User: What is the target?

Model: It is a DUF4376 domain-containing protein from an unclassified Hyphomicrobium, possibly just one domain of it. Every structure and binding effect described here is predicted by computation, not measured.

User: The binder is a nanobody, and both chains are numbered sequentially, without antibody numbering.

Target: MASTTYTLNGANLTPGQPFVESGIAYPANWLALASNDDLAAHGIVKTVVSDPDPTPEEIKARLVAVADRKILALQASGVTINGVAVETTEKGLIMIGGAAQRADKDPSAVCHWTIAPGVDVDLNAETTTALGLAVSNWVDAGYVTLRAVYAAIDAGTITTAAQVEDPTTVGVMGWPVATITT

Starting nanobody: QVQLQESGGGLVQAGGSLKLSCTASGLTSDVFQMGWFRQIARKKREFVASIYLSSGVTNYLDSVKGRFIISRDDAKNTLYLQMNSLKPEDTAVYYCAAAALILEGGKEVVTNYWGQGTQVTVSS

Predicted complex (target, then binder):
Amino acid sequence: MASTTYTLNGANLTPGQPFVESGIAYPANWLALASNDDLAAHGIVKTVVSDPDPTPEEIKARLVAVADRKILALQASGVTINGVAVETTEKGLIMIGGAAQRADKDPSAVCHWTIAPGVDVDLNAETTTALGLAVSNWVDAGYVTLRAVYAAIDAGTITTAAQVEDPTTVGVMGWPVATITT
Amino acid sequence: QVQLQESGGGLVQAGGSLKLSCTASGLTSDVFQMGWFRQIARKKREFVASIYLSSGVTNYLDSVKGRFIISRDDAKNTLYLQMNSLKPEDTAVYYCAAAALILEGGKEVVTNYWGQGTQVTVSS
């Protein structure tokens, strides 16, 4: 982003404000509409100062921030495995983890699981245990991908935010999907 | 050293099926994901499908989802791509790929290994 300043006889003019030059009043929008020739004719000096280009380190830090937002969004989205939706928030992981632990120890357990508001399913112990493992595997896949994305940013293989969102475009295999059929 | 060898490509009519194989040798525990990419002449490689080795989690390019199935046989160190309902736009050189996270100088580096490619041609 560039910043632009306007001066008249060494004094700053504020864009969006009226001003007076040689006894003539100018409307608040005059600077926004003036050509460079208009500015020169009225003795107004336009100075454009461009922001410095980001360093390679600043670019990498911005890309890491995009990756951090991506893993957070993935964790917030939940995962659906064979039609069973599981929240992958901290609470959701605790709930499925506890259900799977109980099911592992009690083959007769029935897990009463809500997959949507007003939509419930009953899962037997075998299915509940398998679901817990699948959710854990999905979470792990997200974090392994995050490590690969960090490494690719550091190496300069990923250079844009779009590549962080879809690293398959640069040969890094992508983020796990939110719907899995096994 | 990781080496990947593809096979199973060929000529097939639209609507047909092919099964690609990728035999891997020298895989290390650093390899975390394997997959298939494809390349049409003069274009960048396009991701097709992948599988995480420890978990079995799969990913697919949207345009092949439901038609292509990635799988593996751990005993044979072989990765498969079952391609069904093939379309002329699936014509490409298909590459097997493996991705590893390797620790170099105390930090993780992503390294990709590629096979030599196998041609798939789908005629209308």

Where is the site?

Model: It combines helical target residues, mainly from Asn137 to Asp154 along with Thr168, and a loop running from Gly171 through Met173 to Val177. Much of it is nonpolar, with charges at residues such as Arg147 and Asp154. All three of the nanobody's CDR loops contact it, as do framework residues Phe37 and Phe47.

User: What does V109G do in CDR3?

Model: Predicted binding is greatly reduced, and the parent sequence stays. The binder's Val109 only grazes target Ala151, yet the glycine variant has no reliable pose. So small a contact does not explain the loss; glycine may make the loop too flexible.

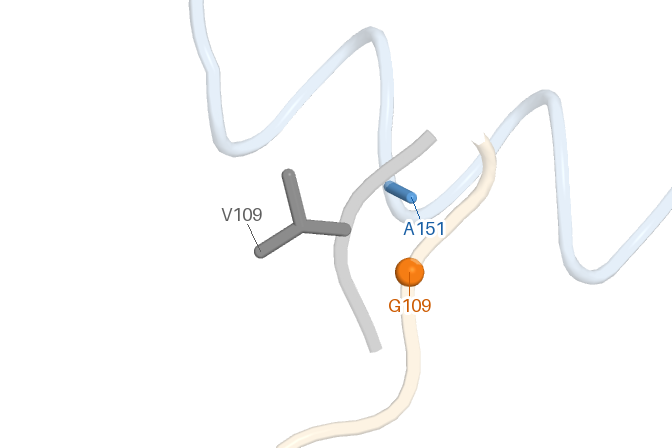
V109G near target Ala151, with the old side chain in gray, the new in orange and target residues in blue. Each close-up shows one of several predicted models, with close polar atoms joined by dashes; the description keeps to bonds found in a majority of the models.

User: What about T58L with N59Y in CDR2?

Model: The pair scores far below the parent sequence and is dropped. The binder's Thr58 brushes target Val177, while its Asn59 hydrogen-bonds to the backbone of target Trp175. The variant cannot be placed confidently. Losing that bond is a plausible cause, but the two substitutions are not separated.

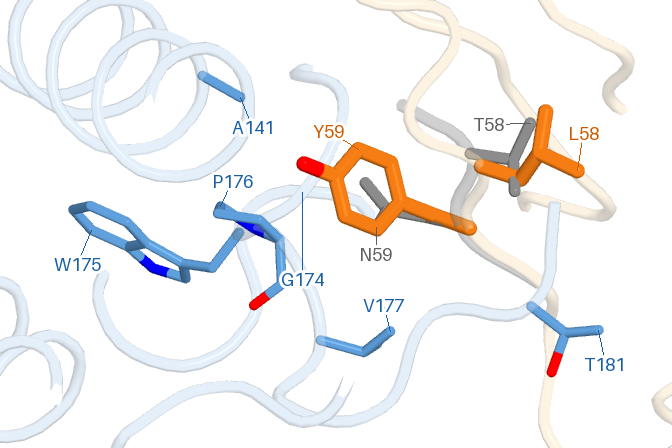
T58L and N59Y near target Trp175, Pro176 and Val177.

User: And A99L in CDR3?

Model: Predicted binding is improved, making this the new parent sequence. The binder's Ala99 hardly reaches target Met173, whereas Leu99 packs against target Val172. The binder's Phe47 also gains contact with Met173. The longer nonpolar side chain probably fills spare room beside this hydrophobic loop.

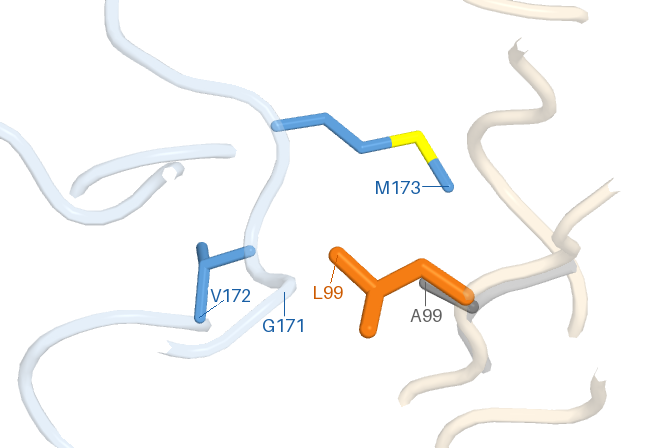
A99L beside target Gly171, Val172 and Met173.

User: How does A97E fare?

Model: It is predicted to be strongly deleterious and is not kept. The binder's Ala97, at the base of CDR3, lightly touches target Met173. With glutamate, no dependable pose emerges. A larger, charged group is probably hard to bury next to methionine without a polar partner.

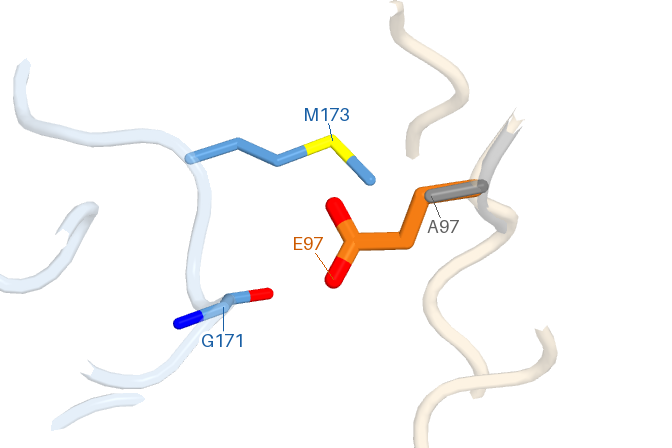
A97E superimposed on the parent's pose, with target Gly171 and Met173.

User: What happens with Y52G and L99V together?

Model: The variant is far inferior by the score, so the parent sequence stands. In CDR2, Tyr52 packs on target Ala141 and hydrogen-bonds to Thr145 and the Gly174 backbone, linking helix and loop. Glycine can replace none of those side-chain interactions, and valine shortens the binder's reach toward target Val172. Either could contribute, and the variant's pose is uncertain.

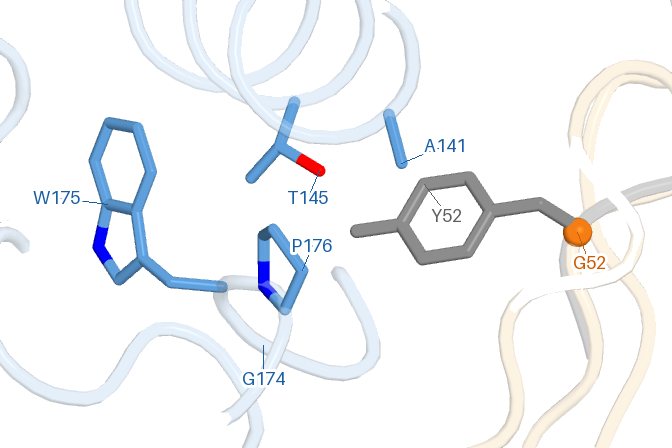
Y52G superimposed on the parent's pose, with target Ala141, Thr145 and Gly174.

User: What about Y52S with S55P, both in CDR2?

Model: Predicted binding is sharply reduced, with no trustworthy pose, and neither is retained. Serine has a hydroxyl but is probably too short to reach Tyr52's partners. Proline replaces the binder's Ser55, which rests against target Asn137, and could distort the turn. Their individual effects are unknown.

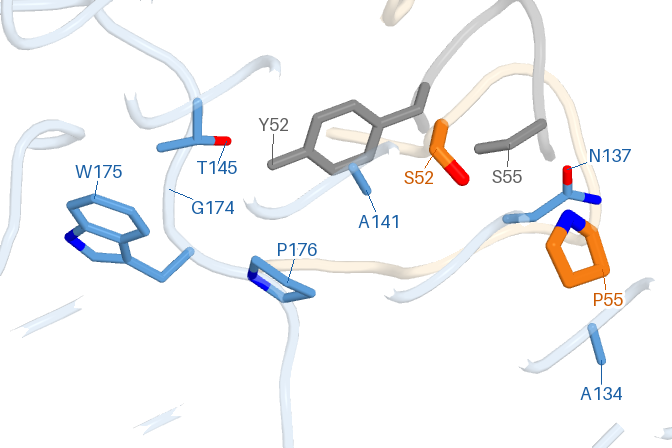
Y52S and S55P near target Asn137, Ala141, Thr145 and Gly174.

User: How does S50Y compare?

Model: It scores far below the parent sequence, which remains in place. Ser50 in CDR2 lies against target Met173, and the tyrosine variant has no settled binding position. Other binder side chains already surround that methionine, so there may be no space for a ring.

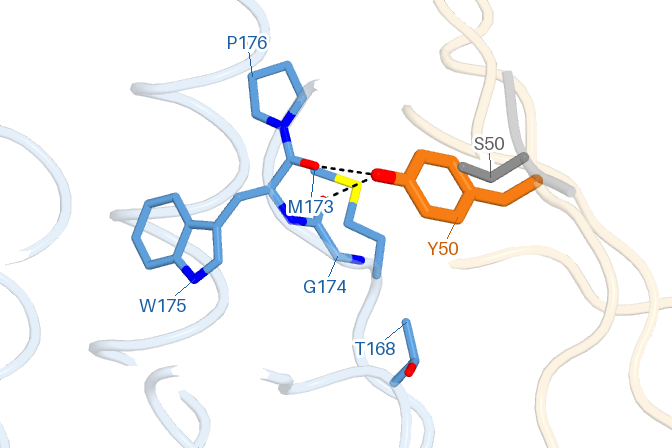
S50Y near target Thr168, Met173 and Trp175.

User: And Q33Y in CDR1?

Model: This substitution is predicted to be highly deleterious and is discarded. The binder's Gln33 also packs on target Met173, and tyrosine leaves the pose unresolved. Aromatic rings often pair well with methionine, but this spot may need glutamine's slimmer, more flexible shape.

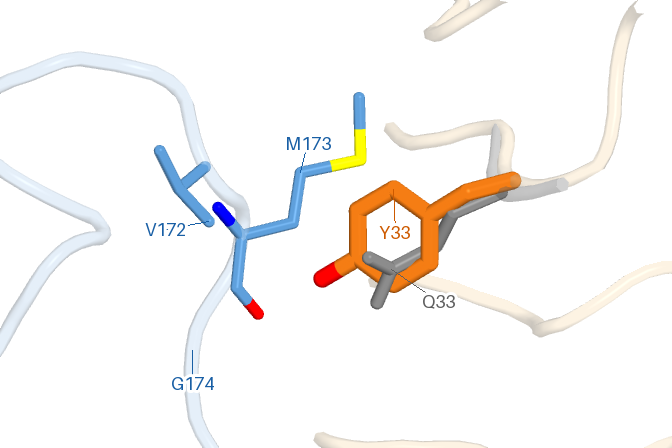
Q33Y superimposed on the parent's pose, with target Val172, Met173 and Gly174.

User: What does E108I do in CDR3?

Model: Predicted binding is greatly reduced, so glutamate stays. The binder's Glu108 forms a salt bridge with target Arg147, while the isoleucine variant yields no credible pose. Isoleucine cannot pair with a positive charge, which suggests that this electrostatic contact helps position the loop.

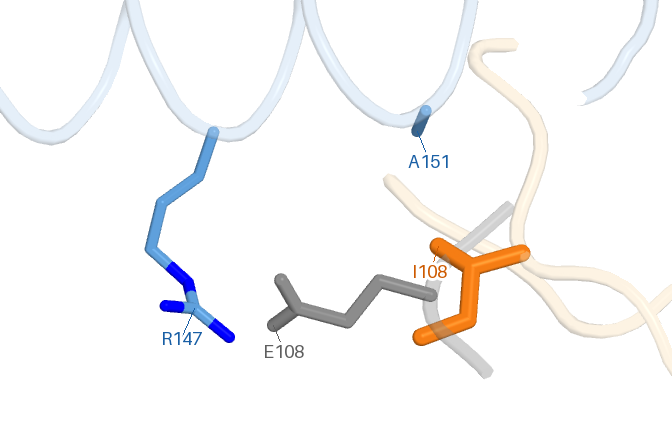
E108I near target Arg147 and Ala151.

User: What about V110I, further along CDR3?

Model: It is far inferior by the score and is set aside. In this parent sequence, Val110 packs against target Ala151 and Ala152. Isoleucine adds only one carbon, yet the variant is not confidently placed. The contacts offer no clear explanation.

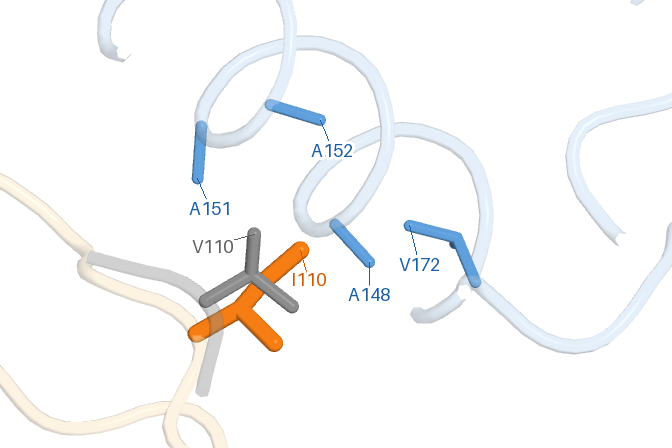
V110I near target Ala148, Ala151, Ala152 and Val172.

User: And V57I in CDR2?

Model: It scores above the parent sequence and replaces it, carrying Leu99 along. The binder's Val57 contacts target Asn137 and Ala141; Ile57 keeps Asn137 and trades Ala141 for Trp138 and Ile180. The binder's Tyr52 also gains target Val144, and its Leu99 gains Met173. The extra carbon seems to reach more hydrophobic surface and help the interface settle.

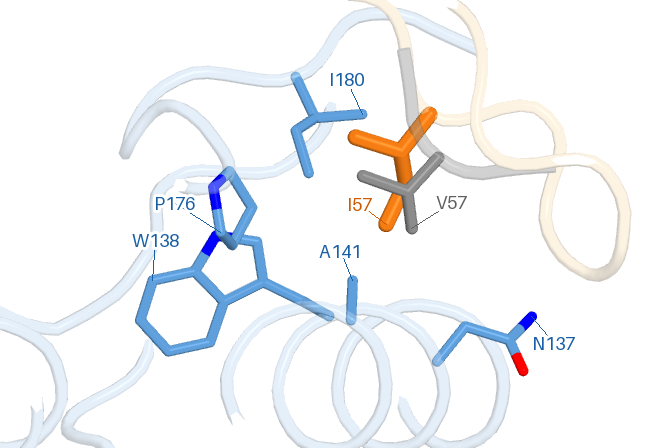
V57I among target Asn137, Trp138, Ala141 and Ile180.

User: How do S55G and V110I fare together?

Model: Predicted binding is essentially unchanged, and the parent sequence is retained. The binder's Gly55 only skims target Asn137, where serine packed against it. Its Ile110 contacts target Ala148 and Val172 instead of Ala151 and Ala152. Isoleucine is therefore tolerated alongside Gly55 and Ile57, so its earlier poor score depends on context.

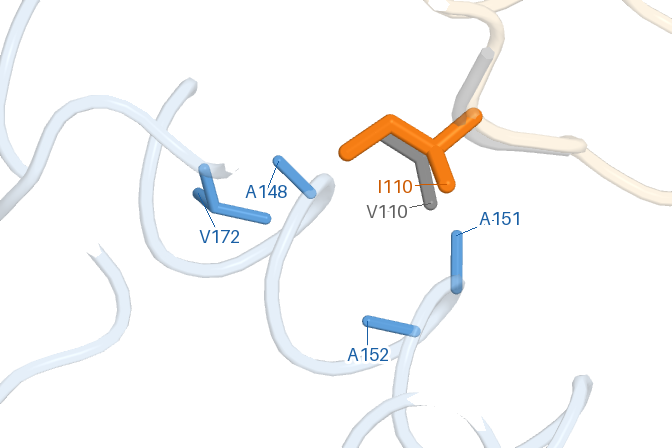
V110I near target Ala148, Ala151, Ala152 and Val172.

User: What does S55N do?

Model: It is predicted to be deleterious and is not adopted. Like serine, the binder's Asn55 packs on target Asn137, and it adds a hydrogen bond to that residue's backbone. The contacts alone do not explain the lower score. The bond may not repay the cost of stripping water from the amide or fitting it into the turn.

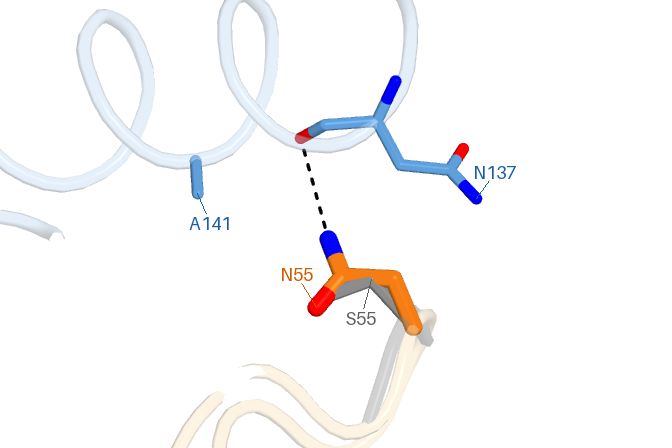
S55N beside target Asn137 and Ala141.

User: What about Y52L with E108I?

Model: The combination scores far below the parent sequence, lacks a reliable pose and is dropped. The binder's Tyr52 here packs on target Ala141, Val144 and Pro176, and leucine cannot make its hydrogen bonds to Thr145 and Gly174. Isoleucine also removes the charge that pairs with target Arg147. Since E108I alone is already strongly deleterious by the score, leucine's own effect is unclear.

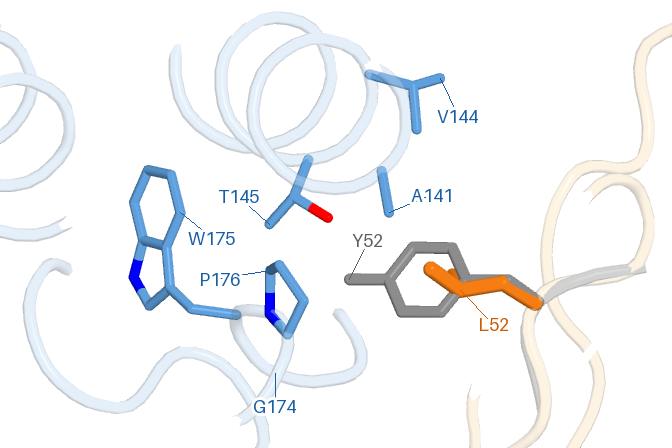
Y52L superimposed on the parent's pose, with target Ala141, Val144, Thr145, Gly174 and Pro176.

User: And S55G with V110L?

Model: This variant is superior by the score and becomes the parent sequence. The binder's Gly55 again just grazes target Asn137. Its Leu110 packs on target Ala148 in place of valine's Ala151 and Ala152, while its Phe32 loses contact with Ala148. The neutral S55G and V110I variant differs only at position 110, so leucine is favored over isoleucine here, perhaps because branching farther from the backbone fits the helix better. Glycine's own contribution is not isolated.

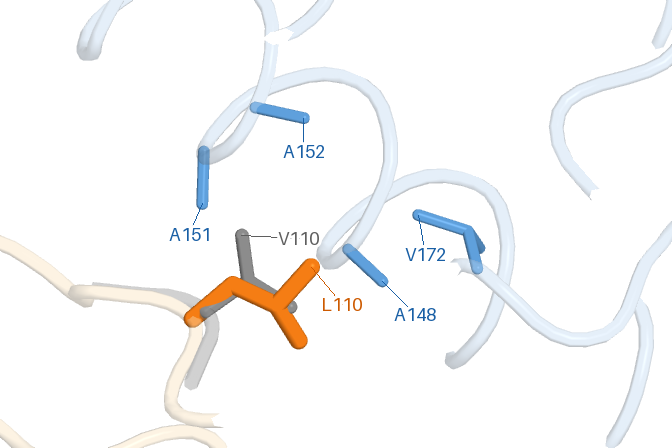
V110L near target Ala148, Ala151, Ala152 and Val172.

User: Which design is best overall?

Model: The one carrying S55G, V57I, A99L and V110L scores far above the starting nanobody, with a confidently predicted interface.

Its sequence is: QVQLQESGGGLVQAGGSLKLSCTASGLTSDVFQMGWFRQIARKKREFVASIYLSGGITNYLDSVKGRFIISRDDAKNTLYLQMNSLKPEDTAVYYCAALALILEGGKEVLTNYWGQGTQVTVSS

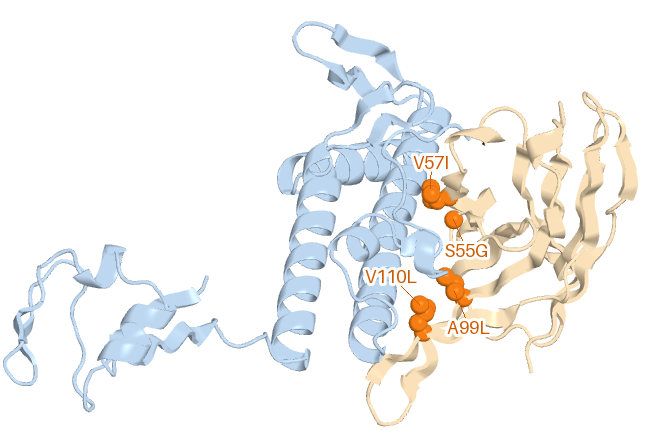
The final complex, with the target in pale blue, the binder in pale orange and side chains that differ from the start as orange spheres.

User: What does this target want from a binder?

Model: The predictions favor a close fit around target Met173, supplied by the binder's Gln33, Phe37, Phe47, Ser50 and Leu99. They also favor aliphatic side chains of the right shape: Leu99 against target Val172, Ile57 against Asn137 and Trp138, and Leu110, in the company of Gly55, against Ala148.

The best-scoring design keeps its polar anchors too. Tyr52 bonds to target Thr145 and Gly174, Asn59 and Asn112 bond to the target loop's backbone, and Glu108 and Lys107 pair with target Arg147 and Asp154. Of these, only Glu108 is substituted alone, so the evidence for the others is less direct.

In the binder, the predictions argue against tyrosine at 33 or 50, glutamate at 97, asparagine at 55, glycine at 109 and loss of the charge at 108. They favor modest nonpolar extensions where there is room, with the existing hydrogen bonds and salt bridges preserved.